Substitutions in a nanobody directed against the mRNA interferase MazF

The target is the mRNA interferase MazF from an unclassified Candidatus Kentron.

Target sequence: MPSMTTYNFGDVVLVGFPFTDLQTTKKRPAVVISRKTYQQNRPDVILMAVTSRIRQPLATGEAMLKDWQVAGLARPSVLKPLIATLEQRRIVKVMGRLSVADMADLDVLIQTILGNSPHE

Starting nanobody binder, numbered sequentially along the chain: QVQLQESGGGLVQPGGSLRLSCAASGDTSSIYDVGWYRQSPGKQRELVATIDEDGDTFHVYSVKGRFTISRENAKNAWYLQMNSLKPEDTGVYYCHAELTKPGDSWGQGTQVTVSS

A model of the two together, with the target as the first chain:
Amino acid sequence: MPSMTTYNFGDVVLVGFPFTDLQTTKKRPAVVISRKTYQQNRPDVILMAVTSRIRQPLATGEAMLKDWQVAGLARPSVLKPLIATLEQRRIVKVMGRLSVADMADLDVLIQTILGNSPHE
Amino acid sequence: QVQLQESGGGLVQPGGSLRLSCAASGDTSSIYDVGWYRQSPGKQRELVATIDEDGDTFHVYSVKGRFTISRENAKNAWYLQMNSLKPEDTGVYYCHAELTKPGDSWGQGTQVTVSS
């Protein structure tokens, strides 16, 4: 029997992301940004989008992933300020995990995007 | 299940060209991303190029401008056009498919040797 899978902050997952879903067959990488305690009390996770469509200079709320290959991504990629709450069952698989450096950048990015999230 | 078979490797002189092919069979509709990787003697397998289902590509710096990954219109074959080959391009080239389901698939590899 498969156990309930919980995801760590900074996990890179393959997921059916709703903002691109015209037919639901396309999957995209995303980063888990919700805490395990949130996930344990709800059937969903909160994700931040990843894109390989990179434009320089990066826009406010974007951050380059320094260690994209170690994270399980196929191309140089950017975190985007596109955040969604999705059911855990939409996650196809874990592709990898952000490096320590990219995790730190993600923390900074979340504080840049969200108003009162930095409390704590 | 997805099966991949590479072909097109061989021996070429420096400056020559080769075209590698990767043919997929089985559950090919589950293929989300395809890449070419290579393993040189004494080294770890390394990424060469990738292409996604929308046709967006990436090539590592050492091959950019010389190699071109591409996809057949029928979406069950992929190619790596290798031009201006150098001795350092020598290695076994593998096709890799990332799937929209758990797991992935690797081909068995095709040898490329660039030598005078």
């Amino acid at each position: 029997m498969p156990s309930m899978t919980t995801y760590n902050f900074g996990d890179v997952v393959l997921v059916g992301f709703p903002f691109t879903d015209l037919q639901t067959t396309k999957k995209r990488p995303a980063v888990v940004i919700s805490r395990k305690t949130y996930q344990q009390n709800r059937p969903d996770v909160i994700l931040m989008a990843v894109t390989s469509r990179i434009r320089q200079p990066l826009a406010t709320g974007e951050a380059m992933l320094k260690d994209w290959q170690v994270a399980g991504l196929a191309r140089p990629s950017v975190l985007k300020p596109l955040i969604a709450t999705l059911e855990q069952r939409r996650i196809v698989k874990v592709m990898g995990r952000l490096s320590v450096a990219d995790m730190a950048d993600l923390d900074v990015l979340i504080q840049t995007i969200l108003g009162n999230s930095p409390h704590e | 299940q997805v099966q991949l078979q590479e072909s097109g490797g061989g021996l070429v002189q420096p400056g020559g060209s080769l075209r590698l092919s990767c043919a997929a069979s089985g559950d090919t509709s589950s293929i989300y991303d395809v890449g070419w990787y290579r393993q040189s003697p004494g080294k770890q397998r390394e990424l060469v190029a990738t292409i996604d289902e929308d046709g967006d590509t990436f090539h590592v710096y050492s091959v950019k401008g010389r190699f071109t990954i591409s996809r057949e219109n029928a979406k069950n074959a992929w190619y790596l056009q290798m031009n201006s080959l150098k001795p350092e391009d020598t290695g076994v080239y593998y096709c890799h498919a990332e799937l929209t389901k758990p797991g992935d698939s690797w081909g068995q590899g095709t040898q490329v040797t660039v030598s005078s």

All structures and effects are computed, not measured, with each effect inferred by comparing predicted interfaces.

Round 1. The starting design is the first template. The substitution is F to K at position 58 in CDR2, where phenylalanine lies against target W68, R75 and P76. Once it is made, the binder is predicted to grip far more loosely. No reliable pose emerges, probably because a flexible cation replaces a flat ring beside an arginine. The template is unchanged.

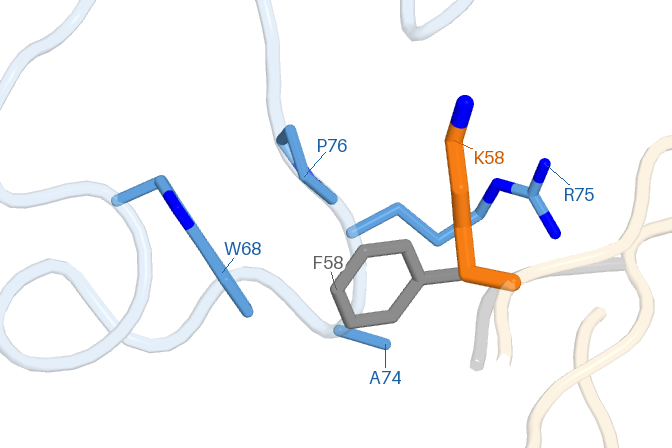
F to K at binder position 58, with the old side chain in gray, the new one in orange and target W68, A74, R75 and P76 in blue. In every panel, a dashed line is a polar contact in that particular model; a bond that most other predictions lack is treated as absent in the text.

Round 2. The substitution is D to K at position 54 in CDR2, where aspartate forms salt bridges with target K26 and R28. In essence, it pushes predicted binding sharply downward. The variant cannot be placed with confidence, and charge reversal likely turns attraction into repulsion. D54 stays.

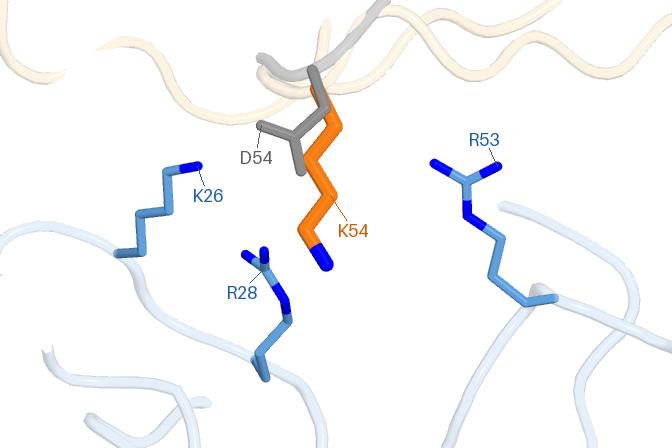
D to K at position 54, overlaid on the template's pose, with target K26, R28 and R53.

Round 3. The same binder aspartate, paired with target K26 and R28, undergoes D to L at position 54. When this is introduced, modelled binding is weakened. Leucine only grazes those residues, although binder D56 gains contact with target R53. Removing the charge appears costly, but less so than reversing it. The template stands.

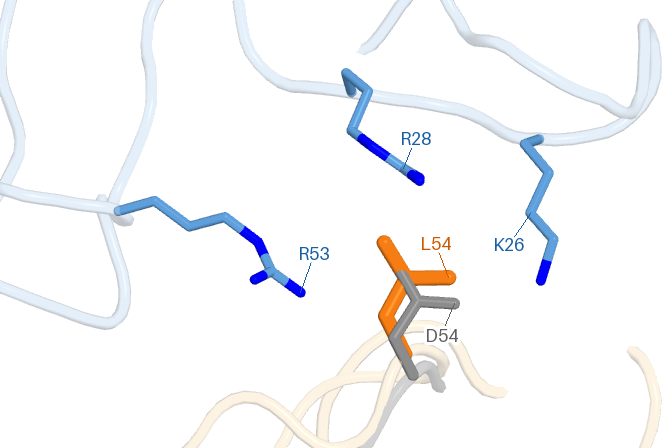
D to L at position 54, with target K26, R28 and R53.

Round 4. The substitution is F to V at position 58, replacing the ring that meets target W68, R75 and P76. With valine in place, the binder is expected to hold on much less tightly. No dependable pose is found, suggesting that a small hydrophobic group cannot cover this surface. F58 stays.

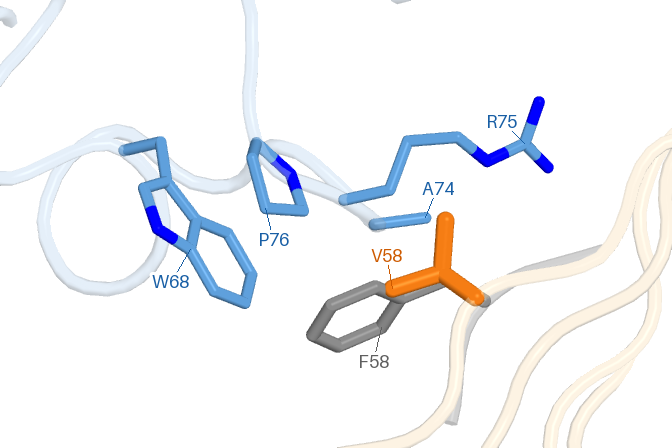
F to V at position 58, with target W68, A74, R75 and P76.

Round 5. The substitution is E to L at position 98 in CDR3, where glutamate rests against target K93 and forms a salt bridge with it. It moves predicted binding upward. Leucine contacts target A74, while binder Y32, D54 and T100 settle against target K93, K26 and V92, respectively. Binder T50 loses its hold on target A74, and binder D52 its packing against target R75. Nonpolar contact, which avoids the cost of stripping water from a charge, may outweigh these losses. This variant becomes the template.

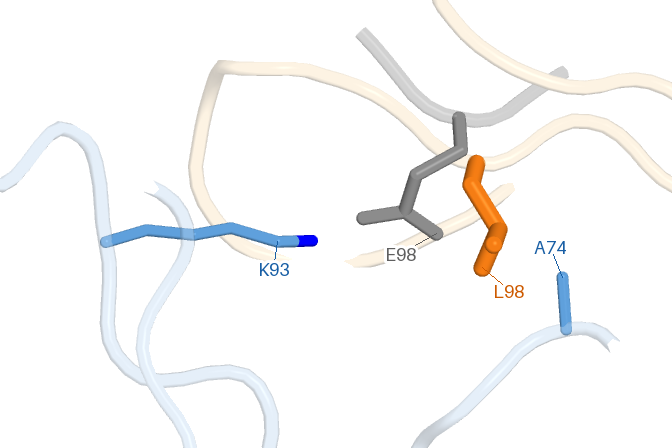
E to L at position 98, with target A74 and K93.

Round 6. The substitution is E to S at position 53 in CDR2, where glutamate now pairs with target K27. When it is introduced, computed binding is reduced. Serine finds no stable partner, and binder D54 loses its salt bridge to target K26. Other contacts rearrange, but the lost charge pairing beside these lysines is the likely cause. E53 stays.

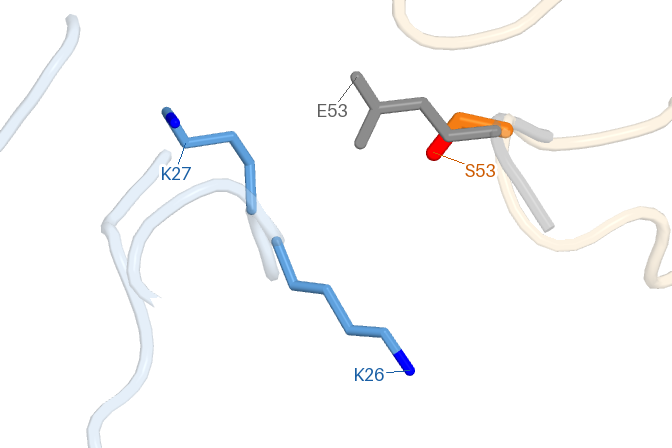
E to S at position 53, with target K26 and K27.

Round 7. The substitution is G to P at position 103 in CDR3, where glycine only brushes target K93. Once it is made, the predicted grip is about as tight as the template's. Proline makes no lasting contact, while binder Y32 gains a hydrogen bond and binder D104 a salt bridge to target K93. These bring no evident net benefit, and the template is kept.

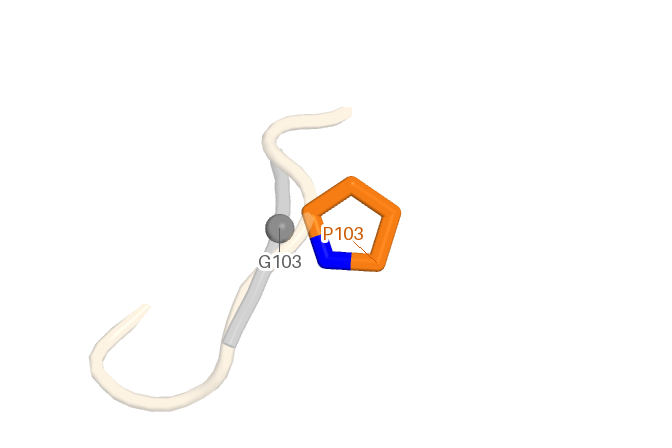
G to P at position 103, with no target residue near enough to draw.

Round 8. The substitution is F to L at position 58, whose ring in this template touches target R75 and P76. It drives modelled binding steeply downward, leaving no trustworthy pose. Since lysine, valine and leucine all fare badly, the site probably needs a broad aromatic face, which can stack against arginine and proline. F58 stays.

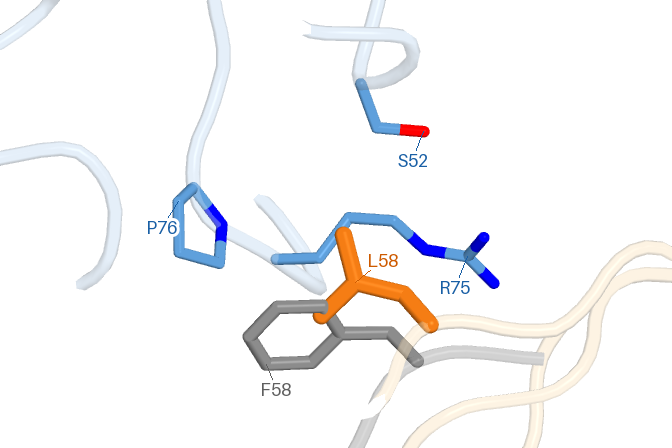
F to L at position 58, with target S52, R75 and P76.

Round 9. The substitution is K to R at position 101 in CDR3, where lysine has only glancing contact with target K93. When it is introduced, predicted binding is essentially unchanged. Arginine keeps the charge and the same marginal contact, so the interface probably registers little difference. The template stands.

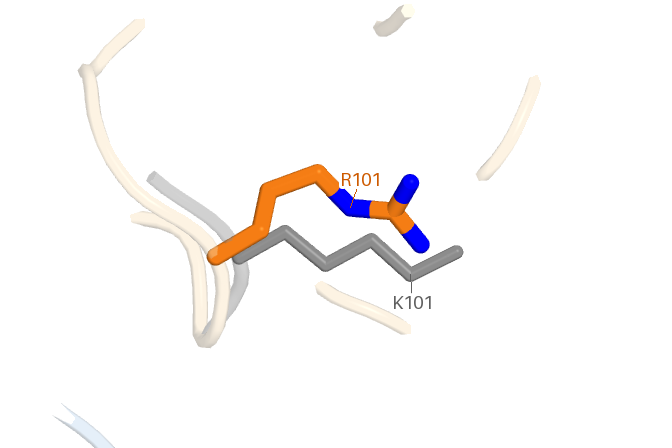
K to R at position 101, with no target residue near enough to draw.

Round 10. The substitution is L to T at position 98, where leucine sits against target A74. Once it is made, the binder is expected to grip far more loosely. Threonine scarcely reaches target K93, and binder Y32 and T100 part from target K93 and V92. It offers neither leucine's nonpolar reach nor glutamate's charge, which may explain the drop. L98 stays.

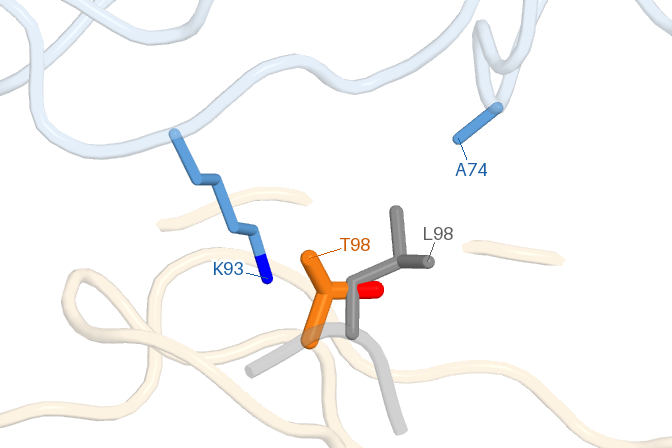
L to T at position 98, with target A74 and K93.

Round 11. The substitution is D to Y at position 33 in CDR1, where aspartate forms a salt bridge with target R75. It pushes predicted binding upward. Tyrosine lies against target L73 and A74 and hydrogen-bonds to the backbone of target G72. The pose shifts, with binder Y32 moving from target K93 to K27 and binder L47 reaching target Q69. Binder T50 loses its hydrogen bond to target R75, and binder D54 its packing against target K26. A ring with a polar tip plausibly suits this loop's small or nonpolar side chains and accessible backbone, although the shift may also contribute. This variant becomes the template.

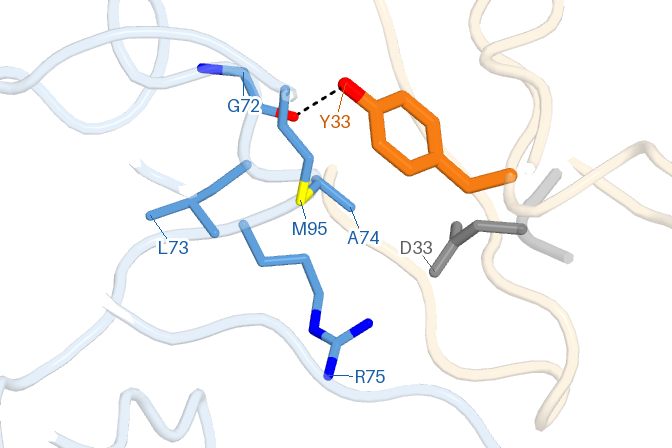
D to Y at position 33, with target G72, L73, A74, R75 and M95.

Round 12. The substitution is D to I at position 56 in CDR2, where aspartate forms salt bridges with target R53 and R75. When it is introduced, modelled binding is improved. Isoleucine gives up the charge pairing and leans against target R75, perhaps because covering the arginine's hydrocarbon stem is worth more than exposed salt bridges. This variant becomes the template.

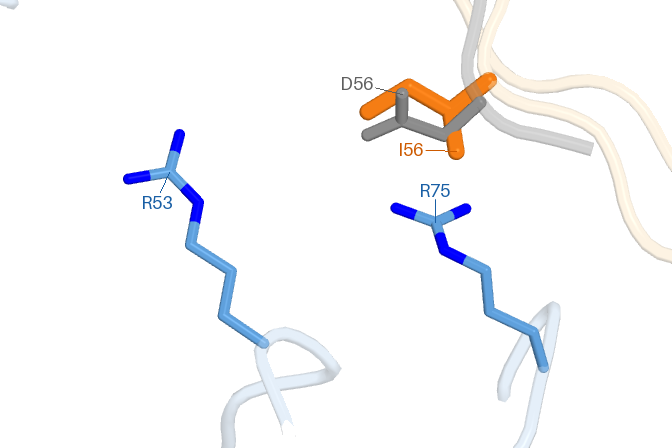
D to I at position 56, with target R53 and R75.

Round 13. The substitution is D to E at position 54, where aspartate now pairs with target K26. Once it is made, the binder is predicted to hold about as tightly as the template. Glutamate preserves the salt bridge, so negative charge seems to matter more here than exact length. D54 stays.

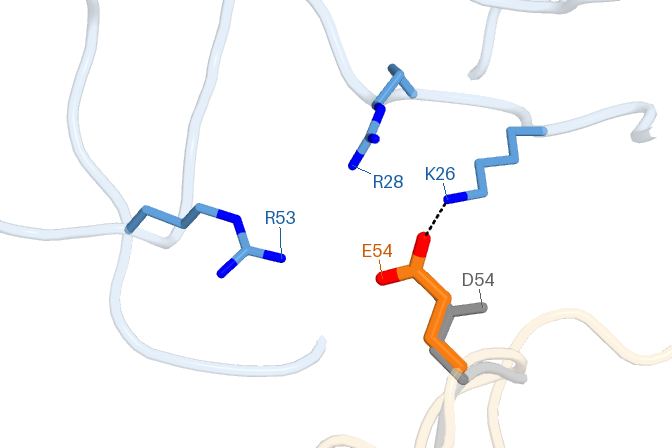
D to E at position 54, with target K26, R28 and R53.

Round 14. The substitution is D to N at position 104 in CDR3, where aspartate forms a salt bridge with target K93 in this template. It moves computed binding in neither direction. Asparagine hydrogen-bonds to the same lysine, suggesting that a neutral polar partner suffices. The template is kept.

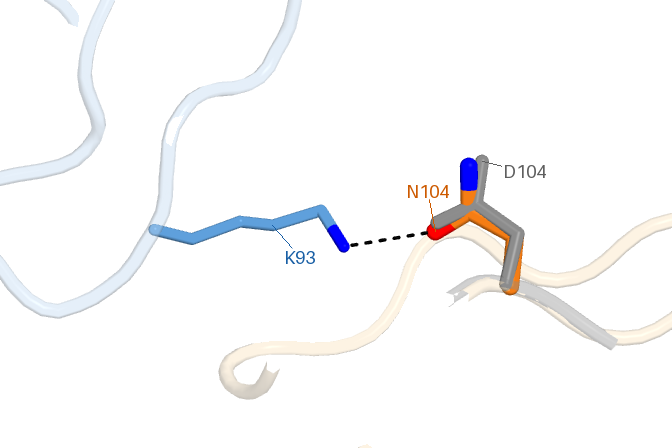
D to N at position 104, with target K93.

Round 15. The substitution is T to V at position 100 in CDR3, where threonine touches target L14 and K27. When it is introduced, predicted binding is weakened. Valine retains only target L14, and binder L98 loses a contact it has by now made with target K93. The side chains are similar in shape, so the hydroxyl may matter, but the contacts do not show how. T100 stays.

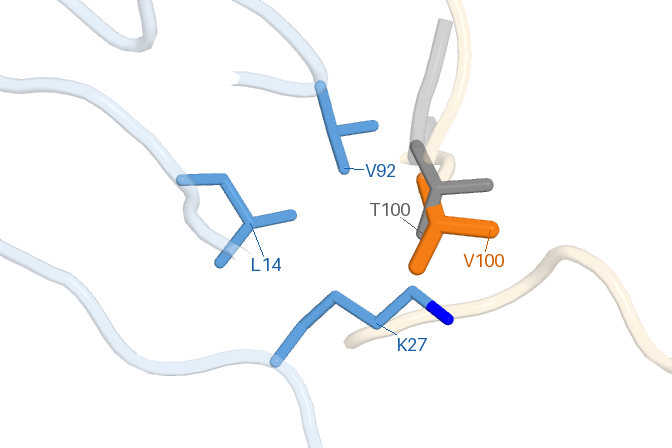
T to V at position 100, with target L14, K27 and V92.

Round 16. The substitution is T to A at position 50 in CDR2, where threonine again meets target A74 and hydrogen-bonds to its backbone. With alanine in place, the expected grip is far looser, and no credible pose remains. Hydroxyl and bulk are removed together, so either loss could be responsible. T50 stays.

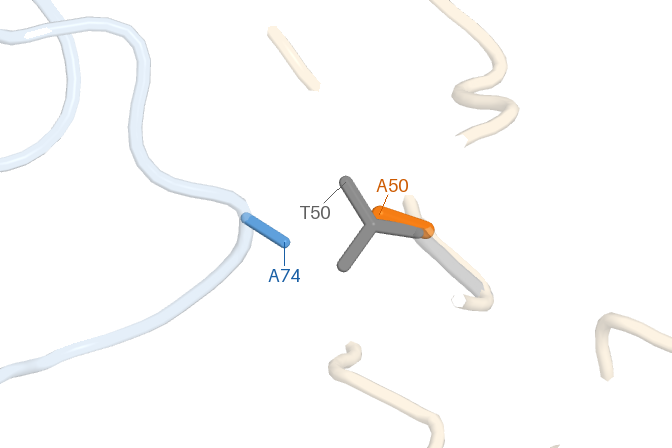
T to A at position 50, overlaid on the template's pose, with target A74.

Round 17. The substitution is Y to V at position 32 in CDR1, where tyrosine lies against target L14 and K27 and hydrogen-bonds to the latter's backbone. It pushes predicted binding far downward. Valine hardly reaches target L14, and binder L98 and T100 lose contact with target M95 and L14, although binder D54 gains a salt bridge to target R28. The ring probably both fills this site and supports neighbouring contacts. Y32 stays.

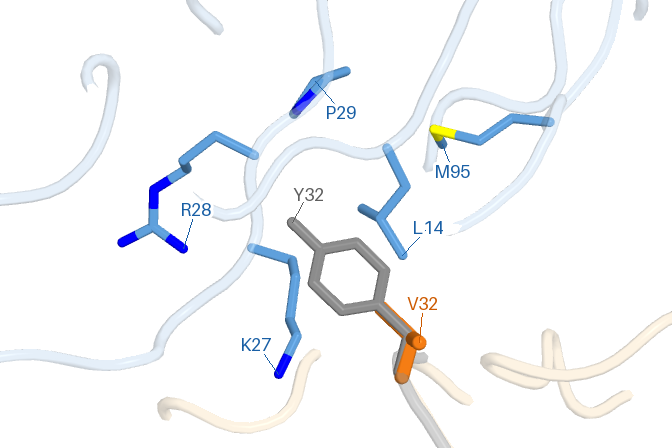
Y to V at position 32, with target L14, K27, R28, P29 and M95.

The best design is the template from round 12, carrying E to L at position 98, D to Y at position 33 and D to I at position 56. Its interface is modelled with confidence, and it is predicted to bind far better than the starting design.

Final sequence: QVQLQESGGGLVQPGGSLRLSCAASGDTSSIYYVGWYRQSPGKQRELVATIDEDGITFHVYSVKGRFTISRENAKNAWYLQMNSLKPEDTGVYYCHALLTKPGDSWGQGTQVTVSS

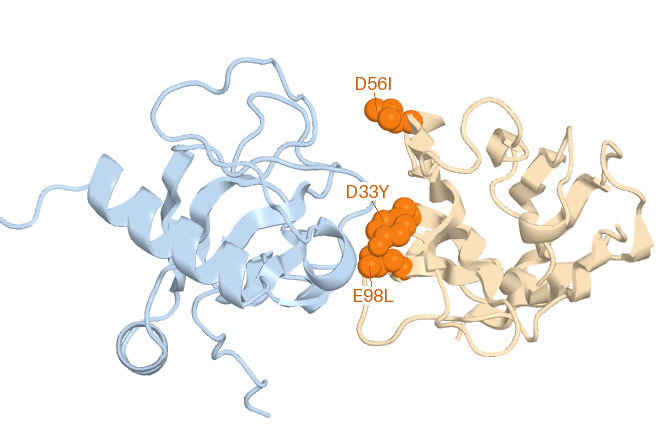
The final complex, with the target in pale blue, the binder in pale orange and side chains that differ from the start as orange spheres.

Against this target, the predictions favor aromatic residues at binder positions 58, 33 and 32: phenylalanine over target W68, R75 and P76, tyrosine along the target's G72 to A74 loop, and tyrosine against target L14 and K27. They favor leucine at binder position 98, finally lodged against target K93 and M95, isoleucine at 56, and threonine at both 50 and 100.

Negative charge is favored selectively. Binder position 54 takes either acid opposite target K26, and glutamate is preferred to serine at 53, as tested before the pose shifted. At 33, 56 and 98, however, suitable uncharged residues outperform the salt bridges they replace. Binder positions 101, 103 and 104 tolerate the substitutions tried. The predictions argue against replacing the rings at 32 or 58 with aliphatic side chains, shortening the residues at 50 or 98, and placing a positive charge at 54 or 58 beside the target's lysines and arginines.